An arginine projects from a loop beside two acidic residues, at the edge of a mixed polar and hydrophobic strand surface. This site belongs to small ribosomal subunit protein uS17 from Synechococcus sp., and the binder is an antibody Fv. All complexes here are modeled, and the binding outcomes are predicted from them, not measured.

Target sequence: MAVKERVGTVVSDKMEKTVVVAVENRFPHPIYKKTVSRTTRYKVHDEDNRCQVGDRVRITETRPLSRSKRWAVAEIMTTKSGS

Starting Fv: VH: EVQLQESGPSLVKPSQTLSLTCSVTGDSITSGYWSWIRKFPGNKLEYMGYIFVFGLTYYHPSLKSRISITRDTSKNQYYLQLNSVTTEDTATYYCARNSGGYWGQGTSVTVSS VL: DIVLTQSPATLSVTPGDSVSLSCRASQSVSYLLHWYQQKSHESPRLLIKYAKQSVSGIPSRFSGSGSGTDFTLSINSVETEDFGMYFCQQTFQLPYTFGGGTKLEIK

Predicted complex (target, then binder):
């Protein structure tokens, strides 16, 4: 079973042990050849409440934690403060 | 500061099970992922696997029939079990936070008759 | 598996020289490439994360560059404490993999 991982940016951290992570996918437009993007928002488990809005994070798929939460924070890659 | 310390036997006989403990201080093992990595003679490093939130694991495909990574969150420890070892499993074993941000000091394990 | 090829295998230099160590990936790993130093009888130490990001407590003479498949670790003015092994690691795709290492030694 392949482990699914994504990289994204924390856009909300207002919930207990849960953040919202925006993951952007970019692809060339088939006709206009300009780069276009699609953003998917995931509800992500943050066990220690460490994430802050603006953090770059790696998230990994888990078993369903709730109806909308199937991901957990694996690693904080870059914090907003540069740490 | 996070500190990791490996412990376990330095000599294991072929066909036996290698069991190692990583004791973690300065952070809780309940968040993020916690890795086992080994370095063979000749300086080849291999990422063996990790334990993640809720006890979910990843194992290197070449090891998945023999490896088990478990944890005890009340002791803040996680464990490596490697079954049916051969001399090819002789290596220095490291525990590490995430993929390698913080490493333990390593423990040398020799598999020999 | 993603293969990381490090070159040269051995690099002999005099303290004060500036050097570059190469890591080439068999496919793109984006910026998810990290550099480690390992001296004799020590565990690896993270030098550079995510291709270019500095790590707290690491001297500024260490810097990283590159993305995709070609990555470089640069050491400006090598000091005697810098001799040892250097490894790159990708964390773009499981299984995570390491390069074969570059030995930095005194000439």
């Amino acid at each position: 079973m392949a482990v699914k991982e994504r990289v994204g940016t924390v856009v909300s951290d207002k919930m207990e042990k849960t953040v919202v992570v925006a993951v952007e996918n970019r692809f060339p437009h088939p006709i206009y050849k300009k780069t276009v993007s699609r953003t998917t928002r995931y509800k992500v488990h943050d066990e220690d409440n460490r994430c802050q809005v603006g953090d770059r994070v790696r998230i990994t798929e888990t078993r369903p934690l709730s109806r909308s939460k199937r991901w957990a924070v694996a690693e904080i890659m870059t914090t907003k403060s540069g740490s | 500061e996070v500190q990791l310390q490996e412990s376990g036997p330095s000599l294991v006989k072929p066909s036996q099970t290698l069991s190692l403990t990583c004791s973690v201080t300065g952070d809780s093992i309940t968040s993020g992922y916690w890795s086992w990595i080994r370095k063979f003679p000749g300086n080849k490093l291999e990422y063996m696997g990790y334990i993640f939130v809720f006890g979910l694991t990843y194992y290197h495909p070449s090891l998945k029939s023999r490896i088990s990574i478990t944890r005890d969150t009340s002791k803040n420890q996680y464990y490596l079990q490697l079954n049916s070892v051969t001399t090819e499993d002789t290596a220095t074993y490291y525990c590490a936070r995430n993929s390698g941000g913080y490493w333990g000091q390593g423990t040398s394990v020799t598999v020999s008759s | 598996d993603i293969v990381l090829t490090q070159s040269p295998a051995t690099l002999s230099v005099t303290p004060g020289d500036s050097v570059s160590l190469s890591c080439r990936a068999s496919q793109s790993v984006s910026y998810l490439l990290h550099w480690y130093q390992q001296k004799s009888h020590e565990s690896p130490r993270l030098l550079i994360k995510y291709a270019k990001q500095s790590v707290s407590g690491i001297p500024s003479r260490f810097s990283g560059s590159g993305s995709g498949t070609d990555f470089t670790l640069s050491i400006n003015s090598v000091e005697t404490e810098d001799f040892g092994m250097y490894f790159c690691q990708q964390t773009f795709q499981l299984p995570y993999t390491f390069g074969g290492g570059t030995k930095l030694e005194i000439k």

Binder residues carry HC (heavy chain) or LC (light chain), and unmarked residues are the target's. Numbering is sequential along each chain.

## Design 1

Is LC Y96L a neutral change for binding? No, it is predicted to be very detrimental. LC Tyr96, in CDR-L3, hydrogen-bonds to target Glu5. Leucine has no hydroxyl to offer, a likely cause, although the variant cannot be placed reliably on the target.

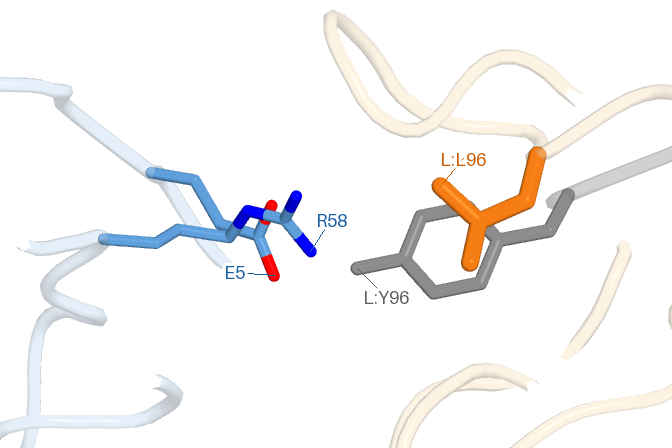
LC Y96L beside Glu5 and Arg58, with the old side chain gray, the new one orange and target residues blue. Here and below, any dashes link polar atoms that lie close in one sampled model; the text goes by what most predictions agree on, which may be fewer bonds.

## Design 2

What happens to binding with LC T91N? Predicted binding increases. This CDR-L3 threonine hydrogen-bonds to Arg58; asparagine does too, and adds a backbone hydrogen bond. HC Tyr33 also gains packing against Arg58 and hydrogen bonds to Glu5 and Thr60, suggesting that the amide helps seat both chains. This becomes the working design.

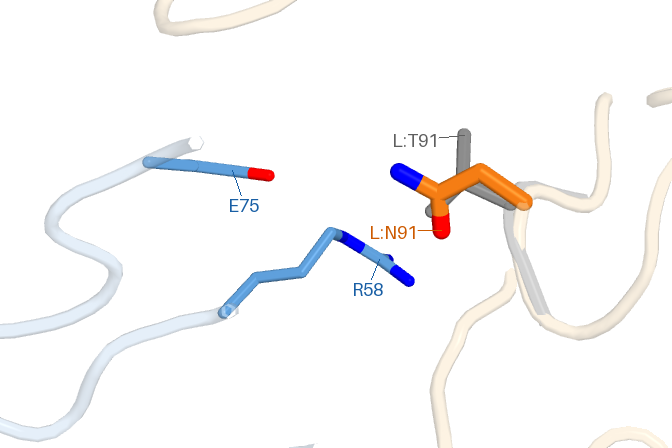
LC T91N with target Arg58 and Glu75.

## Design 3

Is a variant with HC S31L and HC F52R going to bind worse? Yes, far worse in the prediction, with no dependable pose. HC Ser31 in CDR-H1 touches Glu47 and hydrogen-bonds to Asp48, while HC Phe52 in CDR-H2 covers Thr60, Ala72, Val73 and Ala74. Losing the hydroxyl or putting charge on that largely nonpolar patch could each be responsible.

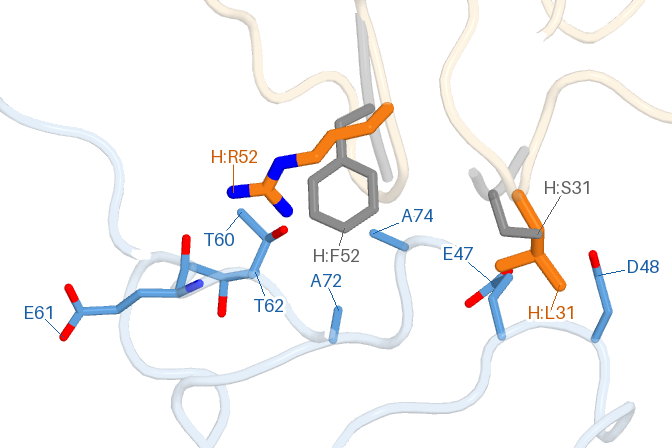
HC S31L and HC F52R laid onto the earlier pose, near target Glu47, Asp48, Thr60 and Ala74.

## Design 4

Suppose HC F54Y and LC N91V are present: is this a poorer binder? Yes, it is modeled as poorer. The CDR-H2 ring keeps Leu65 but trades His45 for Arg63. LC Val91, lacking a polar side chain, retains only the backbone bond to Arg58, and HC Tyr33 lets go of Glu5 and Arg58. Neither change can be blamed alone.

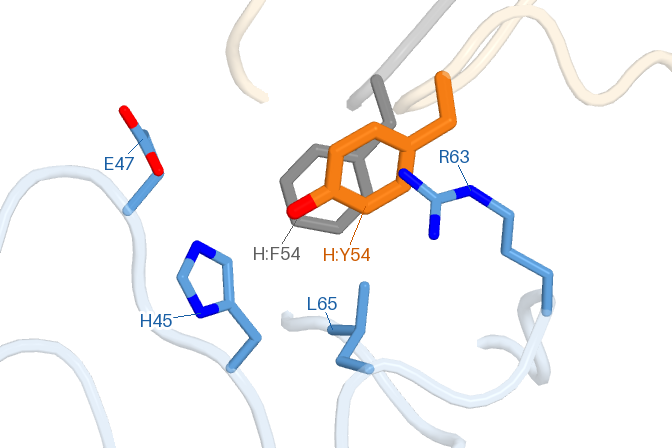
HC F54Y among target His45, Arg63 and Leu65.

## Design 5

Are HC S31N and HC Y33F neutral together? No, the computed effect is strongly detrimental, and no convincing complex emerges. HC Tyr33 in CDR-H1 lies against Arg58 and Ala74 while hydrogen-bonding to Glu5 and Thr60. Phenylalanine cannot make those bonds, and asparagine may fit beside Asp48 less easily than serine.

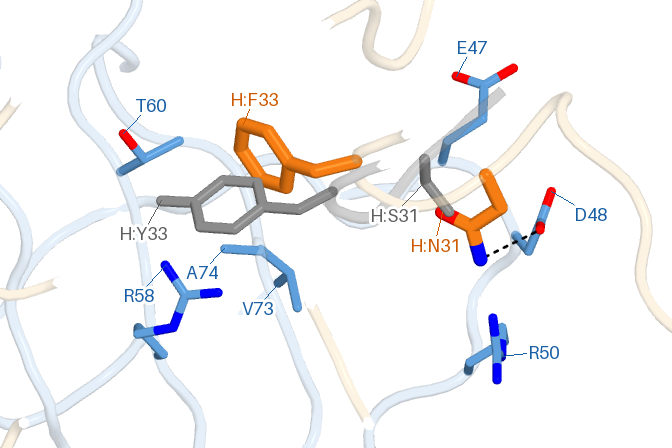
HC S31N and HC Y33F with target Asp48, Arg58, Thr60 and Ala74.

## Design 6

What does LC N91D do to binding? Predicted binding falls sharply, leaving the pose uncertain. Aspartate might seem a natural partner for Arg58, which the asparagine hydrogen-bonds to. However, it loses the amide's hydrogen-bond donor and brings negative charge toward Glu75, possibly explaining the preference for a neutral side chain.

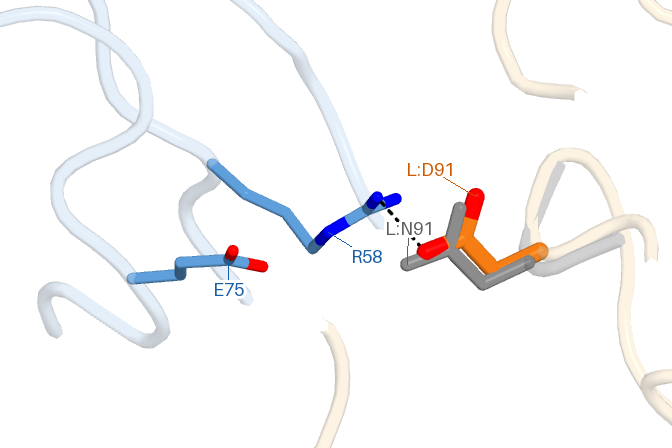
LC N91D with target Arg58 and Glu75.

## Design 7

Does the LC L32F variant bind worse? Yes, it is expected to. LC Leu32 in CDR-L1 only grazes Arg58 and Met77, whereas phenylalanine presses against both and Val7. Meanwhile, packing is lost between HC Tyr33 and Arg58, and between LC Leu94 and Glu5. The ring may crowd out more useful contacts.

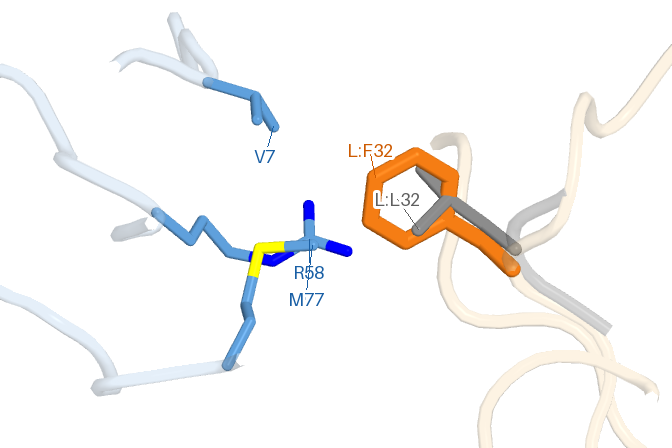
LC L32F beside target Val7, Arg58 and Met77.

## Design 8

Suppose the binder carries HC G32M and HC W34R: does it become poorer? No, it is predicted to be better. In CDR-H1, glycine scarcely reaches Val73 and Ala74, while methionine nestles against Arg50, Ala74 and Ile76. HC Ser28 and HC Ser31 gain hydrogen bonds to Arg50, and HC Tyr33 pairs backbones with Ala74.

HC Arg34 replaces a tryptophan with no stable target contact and sits near the like-charged Arg50. Methionine filling space is the easier explanation, but its effect is not isolated. Both changes join the working design.

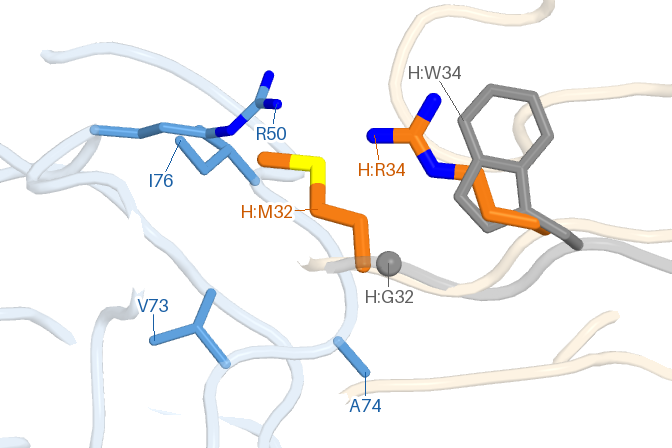
HC G32M and HC W34R with target Arg50, Val73, Ala74 and Ile76.

## Design 9

Is combining HC V53G with LC Y50R neutral? No, it is computed to be highly detrimental, without a trustworthy pose. LC Tyr50 in CDR-L2 hydrogen-bonds to Glu75 and rests on Met77, a double role that arginine may not fill. HC Val53 only brushes the target, but glycine could loosen CDR-H2.

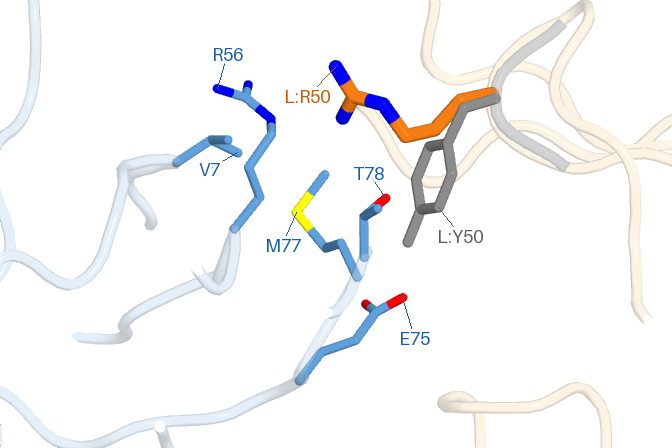
LC Y50R laid onto the earlier pose, near target Arg56, Glu75 and Met77.

## Design 10

How does binding respond to HC M32G with HC F52L? It drops steeply in the prediction. Glycine gives up methionine's packing, merely skimming Ala74, and leucine keeps Thr60 and Ala74 but misses Ala72 and Val73. CDR-H1 also loses polar links to Arg50 and Asp48. Both smaller residues probably leave the surface underfilled.

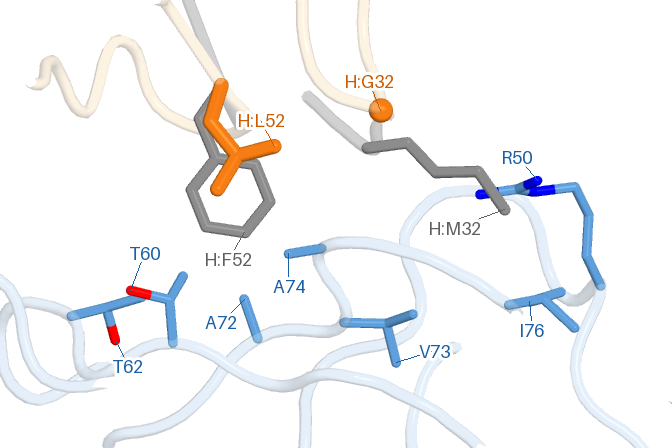
HC M32G and HC F52L with target Arg50, Thr60, Ala72, Ala74 and Ile76.

## Design 11

Is the variant with HC G55D and LC L33F going to bind worse? No, better, according to the prediction. Neither position, in CDR-H2 and CDR-L1 respectively, touches the target consistently before or after, so direct contacts do not explain this. HC Met32 does extend its packing to Val73 and Glu75, perhaps through loop adjustment. Both changes enter the working design.

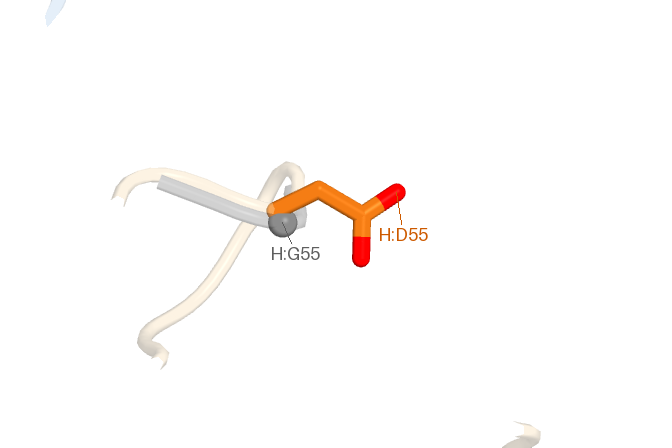
HC G55D, with no target residue close enough to draw.

## Design 12

Suppose HC S31Y is present: is the binder poorer? Yes, it is modeled as much poorer. Serine hydrogen-bonds to Asp48 and Arg50; tyrosine instead bonds to Asp46 and spreads across that loop, Val73 and Ile76. HC Ser28 and HC Met32 lose their hold on Arg50, and HC Thr30 its bond to Asp48. The added bulk apparently disrupts a close-fitting network.

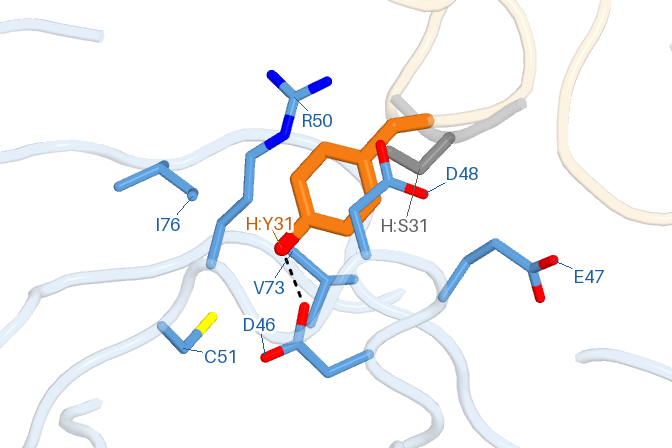
HC S31Y among target Asp46, Glu47, Asp48 and Arg50.

## Design 13

Is HC L56Q neutral for binding? Yes, it is predicted to be about neutral. Glutamine preserves this CDR-H2 position's packing against Thr62 and adds a hydrogen bond to the Glu61 backbone, which may only repay the cost of shedding water. The working design keeps leucine.

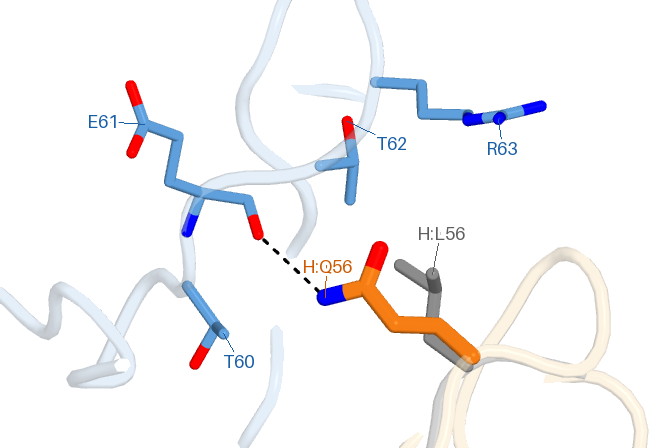
HC L56Q beside target Glu61 and Thr62.

## Design 14

What happens when HC M32Y and HC S99L are introduced? Computed binding decreases greatly. Tyrosine keeps most of methionine's partners but loses Val73. In CDR-H3, leucine still meets Glu75 but lacks serine's hydrogen bond to the Ile76 backbone. HC Ser31 also loses its bond to Arg50. Either larger residue could be disturbing the fit.

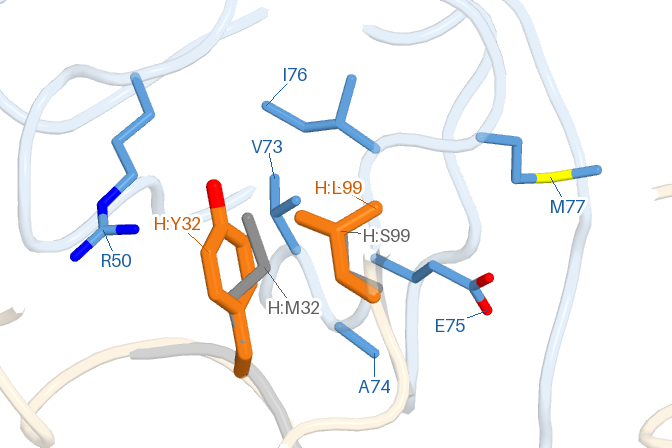
HC M32Y and HC S99L with target Arg50, Val73, Glu75 and Ile76.

## Design 15

Does a variant carrying HC S31T and HC Y50D bind worse? Yes, it is expected to bind far worse, and its placement is unresolved. Threonine keeps a hydroxyl, but its methyl may hinder bonding to Asp48 and Arg50. HC Tyr50 in CDR-H2 lightly touches Val3 and Thr60, and replacing it with a small charged residue could undermine its neighbors.

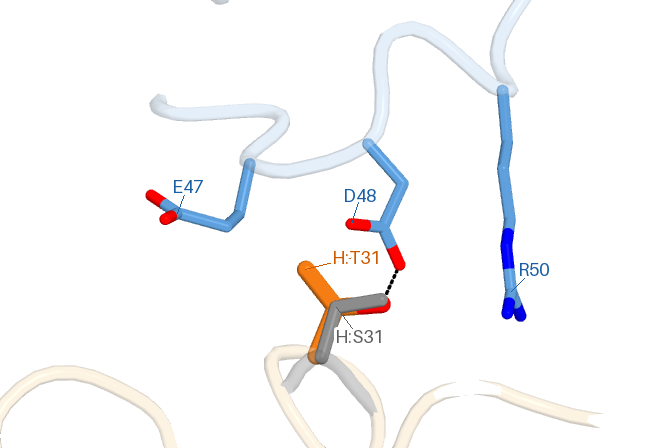
HC S31T near target Glu47, Asp48 and Arg50.

## Design 16

Suppose HC S31L accompanies HC F52L: does that make a poorer binder? Yes, a far poorer one in the prediction. HC Leu31 touches Asp48 and Arg50 without serine's hydrogen bonds, and HC Leu52 loses Ala72 and Val73. Arg50 also loses its salt bridge with HC Asp27 and its contacts with HC Ser28 and HC Met32. Lost bonding and reduced coverage may both contribute.

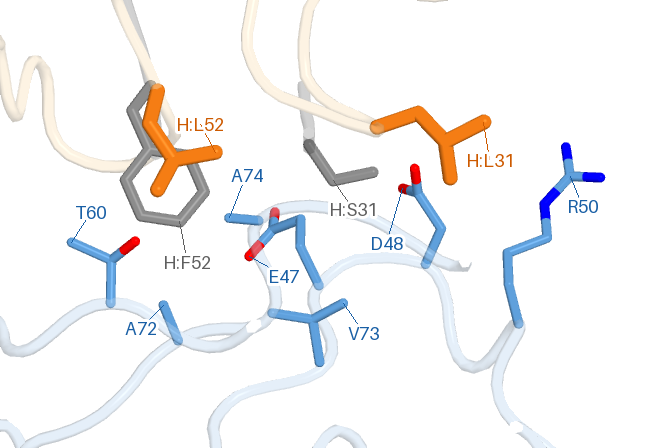
HC S31L and HC F52L with target Asp48, Arg50, Ala72 and Val73.

## What does this target want?

The best design carries LC T91N, LC L33F, HC G32M, HC W34R and HC G55D. It is predicted to bind far better than the start, with moderate confidence in the modeled interface.

Its sequence: VH: EVQLQESGPSLVKPSQTLSLTCSVTGDSITSMYRSWIRKFPGNKLEYMGYIFVFDLTYYHPSLKSRISITRDTSKNQYYLQLNSVTTEDTATYYCARNSGGYWGQGTSVTVSS VL: DIVLTQSPATLSVTPGDSVSLSCRASQSVSYLFHWYQQKSHESPRLLIKYAKQSVSGIPSRFSGSGSGTDFTLSINSVETEDFGMYFCQQNFQLPYTFGGGTKLEIK

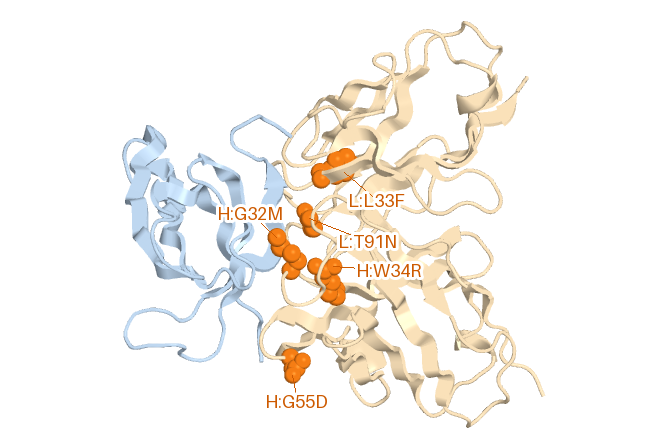
The final complex, with the target pale blue, the binder pale orange and side chains that differ from the start as orange spheres.

At the Asp48 and Arg50 loop, the predictions favor small polar partners: HC Ser31, supported by HC Asp27, HC Ser28 and HC Thr30. Along the strand from Ala72 to Ile76, they favor aromatic HC Phe52, flexible hydrophobic HC Met32 and small, hydrogen-bonding HC Ser99, though that evidence comes from paired changes. Arg58 is best served by a neutral amide, LC Asn91, while tyrosine hydroxyls suit Glu5 (HC Tyr33, LC Tyr96) and Glu75 (LC Tyr50).

The predictions argue against removing those hydroxyls, enlarging HC Ser31 or LC Leu32, or making LC Asn91 acidic simply because it faces an arginine. They favor new contacts only where the surrounding network largely survives, and even then an extra hydrogen bond may add nothing.